The target is a MarR family transcriptional regulator from Actinomycetes, a DNA-binding protein.

Target sequence: MSTDPSAVFRRYLSALVLHSLASAEAAGLNATDYFVLNLLDLTGPLTSGELARWTGLSTGATTRMIDRLEQRGHVRRGYDPNDRRKVVVELGKPPKNVDKAVAGARRRIGAVIAEYSESEQATLFRYFAQAADAYQASTEELIERRTSMS

The site is mostly helical. One target helix presents Phe9, Arg10, Leu13, Val17, Leu18, Leu21 and Glu25, then leads through a loop at Asn30 to a patch formed by Ala31, Thr32, Phe35 and Thr55. A 67-residue minibinder meets this surface with its second and third helices.

Starting binder: SFQEEYNYLLSLFNPSEQKDIKKDVSSFIKRYKKMYGDDDDEDDKRFFARQILRYMRALYIFKLILQ

Backbone model:
Amino acid sequence: MSTDPSAVFRRYLSALVLHSLASAEAAGLNATDYFVLNLLDLTGPLTSGELARWTGLSTGATTRMIDRLEQRGHVRRGYDPNDRRKVVVELGKPPKNVDKAVAGARRRIGAVIAEYSESEQATLFRYFAQAADAYQASTEELIERRTSMS
Amino acid sequence: SFQEEYNYLLSLFNPSEQKDIKKDVSSFIKRYKKMYGDDDDEDDKRFFARQILRYMRALYIFKLILQ
Repeated sequence: MSTDPSAVFRRYLSALVLHSLASAEAAGLNATDYFVLNLLDLTGPLTSGELARWTGLSTGATTRMIDRLEQRGHVRRGYDPNDRRKVVVELGKPPKNVDKAVAGARRRIGAVIAEYSESEQATLFRYFAQAADAYQASTEELIERRTSMS
Repeated sequence: SFQEEYNYLLSLFNPSEQKDIKKDVSSFIKRYKKMYGDDDDEDDKRFFARQILRYMRALYIFKLILQ
């Protein structure tokens, strides 16, 4: 295995992309629908407008995506109690085969983490937490800059 | 277009990196087509294409961070 940091990062991202596609297939979902369910799991409920922004889908495509997930019971539509004009989408029933799809990765990644000392694990997870915050702040800055320039 | 942005992002890498990225992208597309074929609607296909571009942008940003 190459120790070049760029090559290591490329292999890591590539593995994540391929595993996500395989997981979506195992769940019986297309890539868009699988992404949306994971997003809702991470963030909690989102408006249809927020979903369109995260996915890059048009308003119509977003509605069709919500409809097919709702039809399968994987999401529910509700309304913002402070603004009944806003449709809020939240998780419903999980896809049946998701646990099987991720169980192997969970076990294998757990074994990799276990090879590190407690101190090394703490450092690793601190990096991920700090990087996530930094990426979110950078994203918000980019969105604000684009909005102010339009 | 996807093709224009793909070509631009690819051009930011050296020839060896380009070969590796093309191999990865080919694997992503092959996996996607095997799973969904031509049955996905055009908006869902565009979403997938955007994920490819995000993969490439993430690689480029990481490369710049290491310089």

All structures and binding effects described here come from computer models of the interface, and none has been measured.

What happens when the binder takes R31L and M35L together? Arg31 lies against the target's Leu18, Leu21 and Ala22 and forms a salt bridge with Glu25, while Met35 touches Leu21 and Glu25. The pair is predicted to bind more tightly and becomes the current lead. Leu31 keeps the two target leucines, and Leu35 keeps both of methionine's partners. The binder's Tyr32 now reaches Leu21, and its Tyr36 reaches Glu25. A more hydrophobic face probably outweighs the lost salt bridge, though neither substitution can be credited alone.

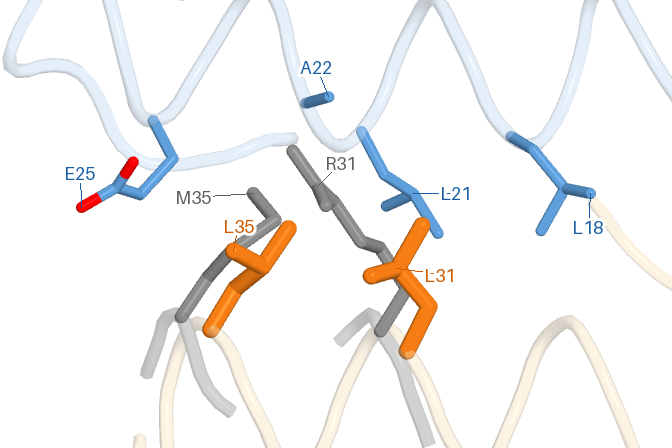
R31L and M35L near the target's Leu18, Leu21 and Glu25, with old side chains gray, new ones orange and target residues blue. These views use one predicted model apiece and draw its polar contacts as dashes; the discussion ignores those that don't recur across predictions.

How does Y36L fare? On the second helix, the binder's Tyr36 rests on the target's Glu25 and Asn30 and hydrogen-bonds to the backbone of Glu25 and Leu29. The modelled interface deteriorates, so tyrosine stays. Leu36 finds no lasting partner, and the binder's Arg54 loses a backbone hydrogen bond to the target's Trp54. Leucine's shorter reach and lack of a hydroxyl may contribute.

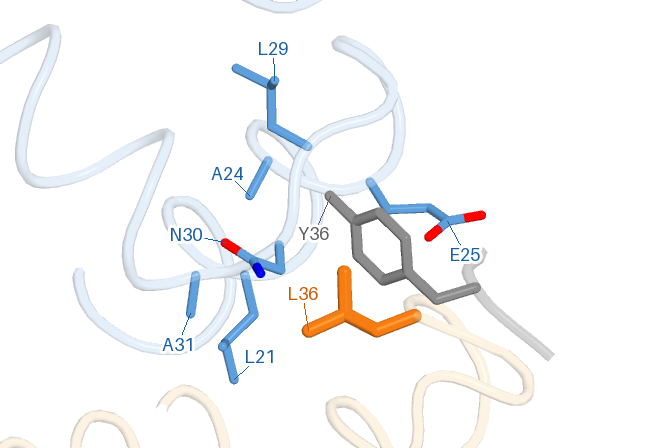
Y36L beside the target's Glu25, Leu29 and Asn30.

Does the shape of a side chain matter in L31I? The binder's Leu31 touches both Leu18 and Leu21 of the target. This substitution is expected to hurt and is dropped. Ile31 holds only Leu18, probably because branching close to the backbone leaves less bulk at the tip to span both leucines.

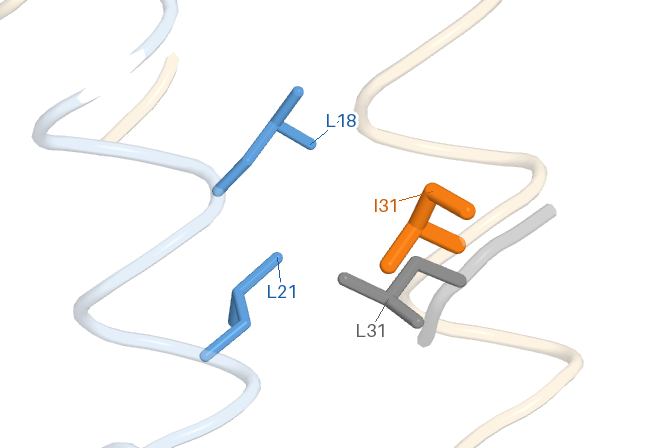
L31I facing the target's Leu18 and Leu21.

What does F47L do on the third helix? The binder's Phe47 sits on the target's Ala31, Thr32, Phe35 and Thr55. The variant is predicted to bind more weakly, and the current lead stands. Leu47 keeps three partners but loses Ala31, which the binder's Tyr36 picks up. A broad ring seems to cover this patch better.

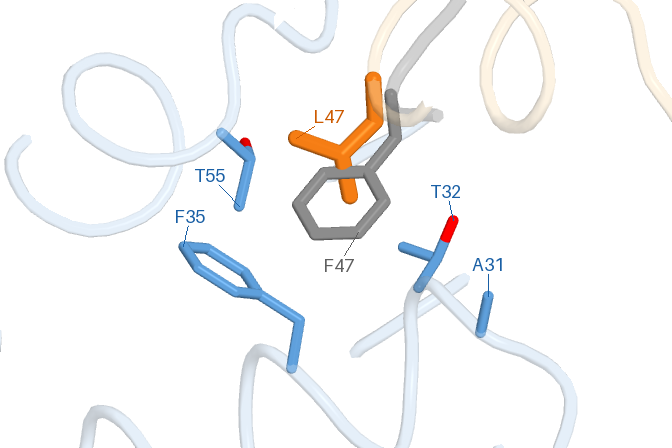
F47L at the target's Ala31, Thr32, Phe35 and Thr55.

What about L59I, farther along that helix? The binder's Leu59 lies against the target's Phe9, Arg10 and Leu13. Predicted binding is about the same, and the substitution is not adopted in this round. Ile59 touches only Arg10, suggesting that the other two contacts add little.

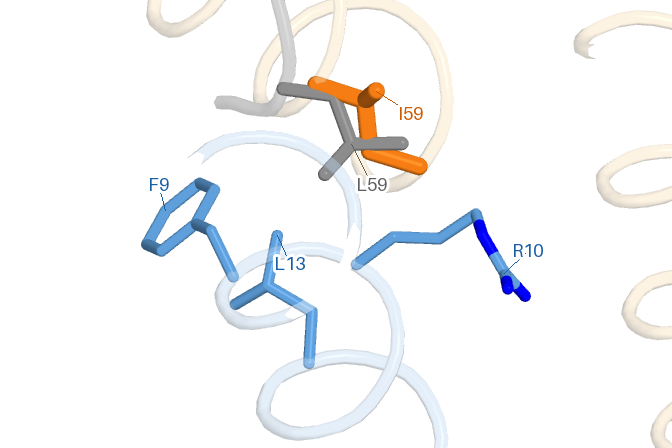
L59I near the target's Phe9, Arg10 and Leu13.

How does the interface respond to D43Y? The binder's Asp43 touches the target's Ala61 and pairs with Arg64. The substitution is expected to make little difference, so aspartate remains. Tyr43 hydrogen-bonds to the target's Asn30, Asp33 and Arg68 and rests on Thr32, Leu57, Ala61 and Arg68. However, the Arg64 salt bridge disappears, and the binder's Asp44 trades its bonds with Asn30 and Arg68 for backbone bonds to Ala31 and Thr32. Gains and losses may simply cancel.

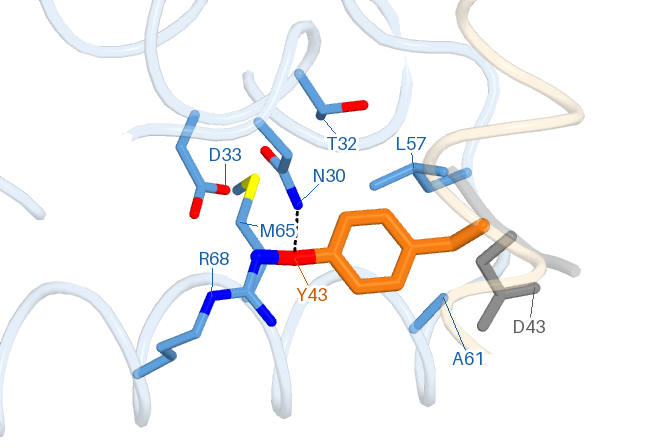
D43Y among the target's Asn30, Thr32, Asp33, Leu57, Ala61 and Arg68.

What follows from L66I, near the binder's C-terminus? Leu66 covers the target's Pro5 and Ser6. The modelled interface holds roughly steady, and leucine is retained. Ile66 meets the same residues, so this peripheral spot appears to accept either shape.

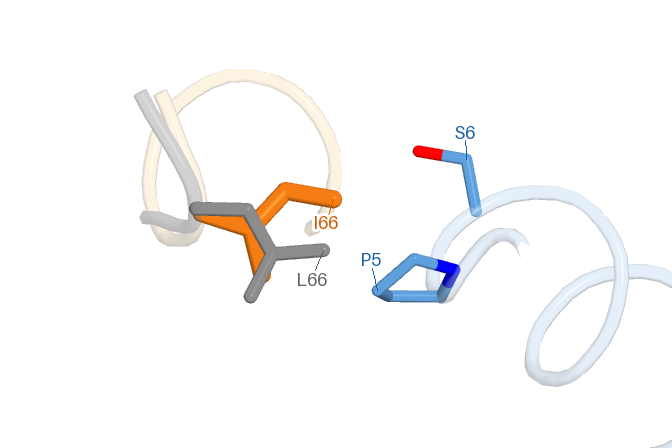
L66I next to the target's Pro5 and Ser6.

What is the effect of F28N? From the second helix, the binder's Phe28 presses on the target's Ser14, Val17 and Leu18. Binding is predicted to be far weaker, and the substitution is discarded. The model no longer places the binder reliably, so no new contacts can be described. A small polar amide is probably a poor cover for this largely nonpolar surface.

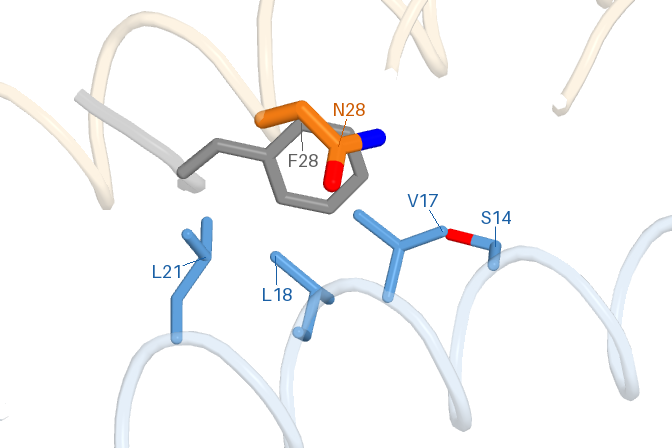
F28N with the target's Ser14, Val17, Leu18 and Leu21.

Where does L35V lead? The binder's Leu35 contacts the target's Leu21 and Glu25. The modelled interface deteriorates, leaving the current lead in place. Val35 retains only Glu25, and the neighboring Tyr36 stops resting on that glutamate. Valine is likely too short to reach Leu21.

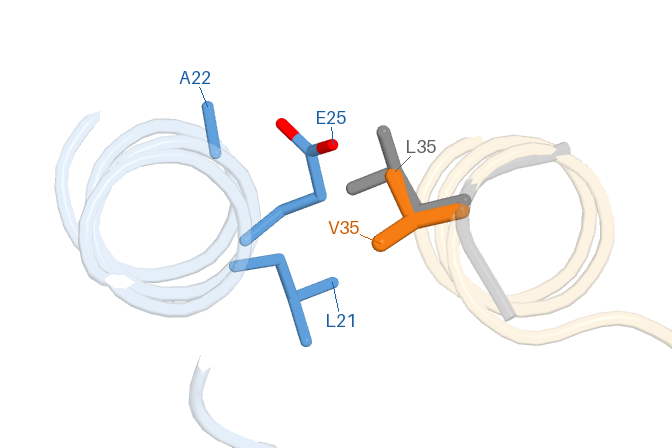
L35V near the target's Leu21, Ala22 and Glu25.

What comes of the charge reversal R46E? Arg46, on the binder's third helix, has no consistent contact with the target. The substitution is expected to help, and it joins the current lead. Glu46 has no stable partner either, and the binder's Tyr36 loses its bond to the target's Leu29 backbone, so contacts do not explain the gain. One possibility is a longer-range attraction to the target's Arg64 and Arg68.

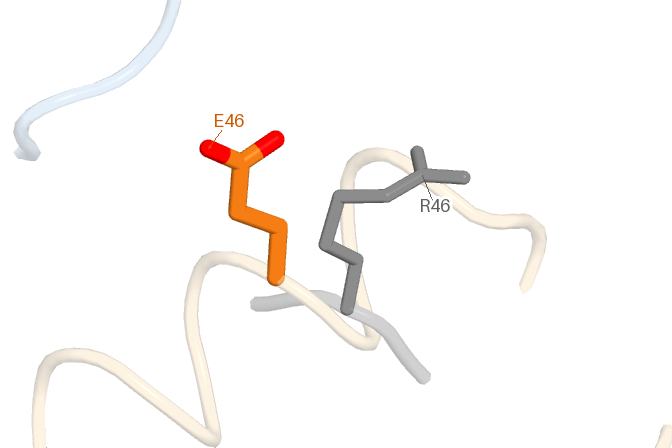
R46E, with no target residue close enough to be drawn.

How does Y36I compare with the current lead? The binder's Tyr36 now hydrogen-bonds to the backbone of the target's Leu21 and Glu25 and touches Glu25 and Asn30. Predicted binding barely changes, and tyrosine is kept. Ile36 makes no lasting contact, while the binder's Tyr32 and Leu35 leave Leu21. In exchange, Leu35 meets the target's Ala24, and the binder's Asp41 replaces Asp44 in bonding to Asn30. This rearrangement may compensate. Tyrosine's bonds are thus not always needed, and their loss cannot fully explain the Y36L result.

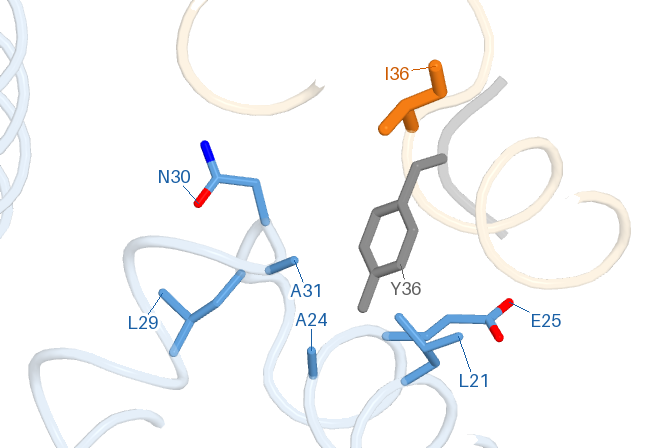
Y36I beside the target's Leu21, Ala24, Glu25 and Asn30.

What do F47K and A58Q do together? The binder's Phe47 covers the target's Ala31, Thr32, Phe35 and Thr55, and its Ala58 touches Tyr135. This pair is predicted to bind much more weakly and is set aside. Lys47 loses Ala31, Gln58 only grazes the target's Phe9 and Leu13, and the binder's Asp44 loses its salt bridge with Arg68. Placing a charge on the patch around Phe35 is plausibly costly, but the two effects cannot be separated.

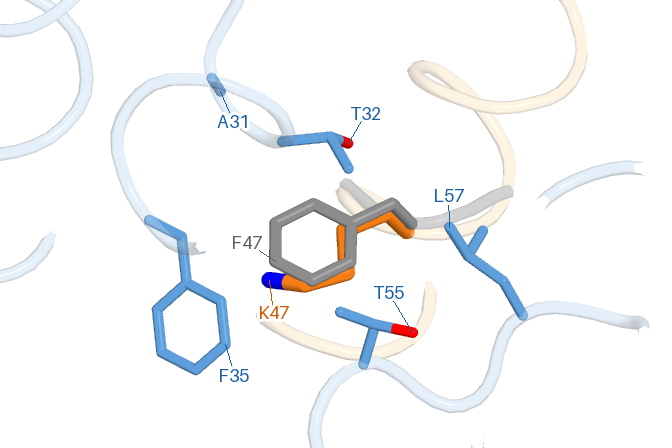
F47K at the target's Ala31, Thr32, Phe35 and Thr55.

What does the model make of Y32V? The binder's Tyr32 leans on the target's Leu21. The substitution is expected to hurt badly and is not kept. Val32 still touches Leu21, and although the binder's Tyr36 and Asp44 change partners, the contacts do not account for so large a loss. The ring may support the binder's own fold, and valine is also a poor helix former.

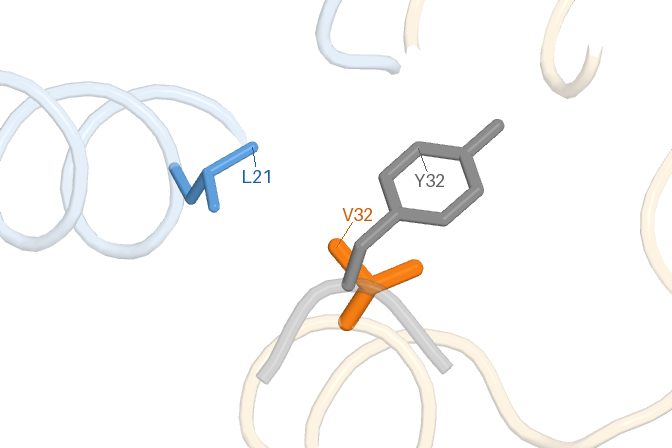
Y32V against the target's Leu21.

What happens when L59I is tried with Glu46 in place? The original Leu59 contacts the target's Phe9, Arg10 and Leu13. This time the modelled interface improves, and Ile59 enters the current lead. It again touches only Arg10. Elsewhere, the binder's Asp41 takes over the hydrogen bond to the target's Asn30, Asp44 loses Arg68, and Tyr36 switches its backbone bond from Leu21 to Leu29. The gain may reflect a shift in how the binder sits, or variation between predictions, since the same substitution was neutral earlier.

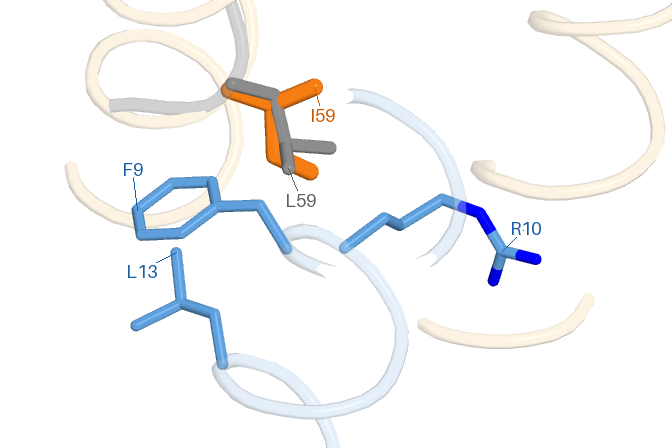
L59I in the Glu46 background, near the target's Phe9, Arg10 and Leu13.

How does D44Y play out at the start of the third helix? The binder's Asp44 nestles against the target's Asn30 and Ala31, hydrogen-bonding to the backbone of Ala31 and Thr32 and to the Thr32 side chain. Weaker binding is predicted, so aspartate stays. Tyr44 bonds to the target's Asp33 and Arg68 but gives up aspartate's hydrogen bonds, and the binder's Asp41 lets go of Asn30. A small carboxylate probably suits the exposed backbone amides at the start of this target helix better than a ring does.

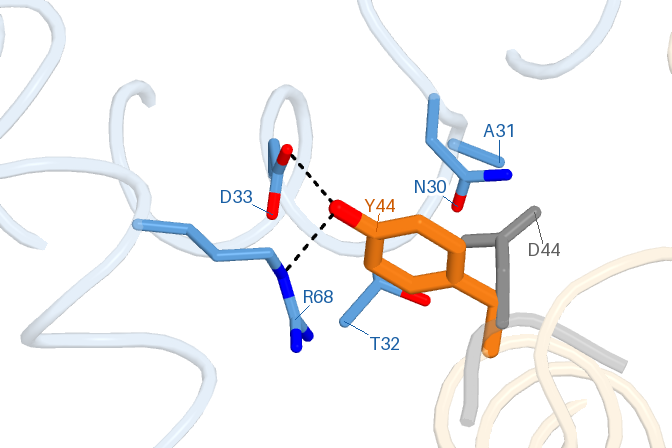
D44Y among the target's Asn30, Ala31, Thr32, Asp33 and Arg68.

What results from combining S27I and D44M? The binder's Ser27 only brushes the target's Leu18, while Asp44 holds its bonds to Ala31 and Thr32. The modelled interface deteriorates sharply, and neither substitution is kept. Ile27 settles on Leu18, but Met44 merely touches Asn30, and the binder's Asp41 again loses its bond there. Losing aspartate's hydrogen bonds fits the D44Y result, although Ile27 may share the blame.

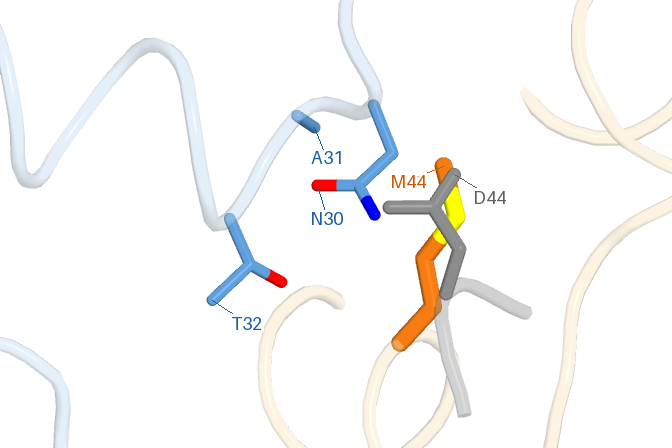
D44M near the target's Asn30, Ala31 and Thr32.

The best design overall carries R31L, M35L, R46E and L59I, and it is predicted, with a confidently modelled interface, to bind far more tightly than the starting binder.

Final binder: SFQEEYNYLLSLFNPSEQKDIKKDVSSFIKLYKKLYGDDDDEDDKEFFARQILRYMRAIYIFKLILQ

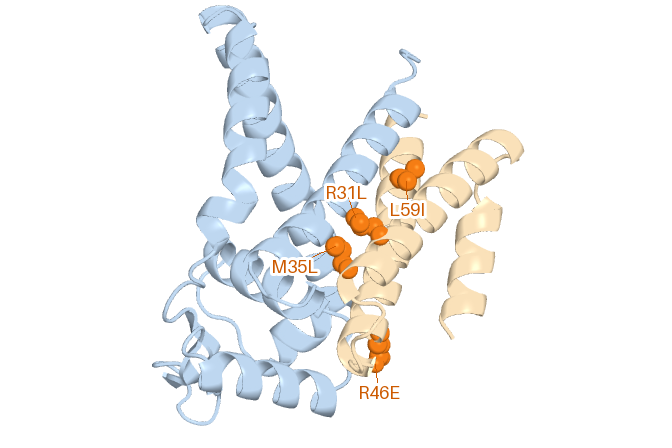
The final complex, with the target pale blue, the binder pale orange and the side chains that differ from the start as orange spheres.

For this target, the predictions favor a hydrophobic second helix over the target's Val17, Leu18 and Leu21, with the binder's Phe28 and Tyr32 supplying rings and Leu31 and Leu35 supplying reach. On the third helix, they favor Phe47 for the patch around the target's Phe35 and Asp44 for the backbone of Ala31 and Thr32. Glutamate is preferred to arginine at binder position 46, and isoleucine at 59 has a less certain advantage. The binder's Asp20 and Asp24 pair with the target's Arg10 in both the starting and final models, but were never varied. Binder positions 43 and 66 appear tolerant, and position 36 accepts isoleucine in place of tyrosine, though leucine fared worse in an earlier background.

The predictions argue against a small polar residue at binder position 28, a smaller side chain at 47, and replacing Asp44 with a bulky uncharged one. They also disfavor isoleucine at 31 and valine at 32 or 35, all of which branch close to the backbone.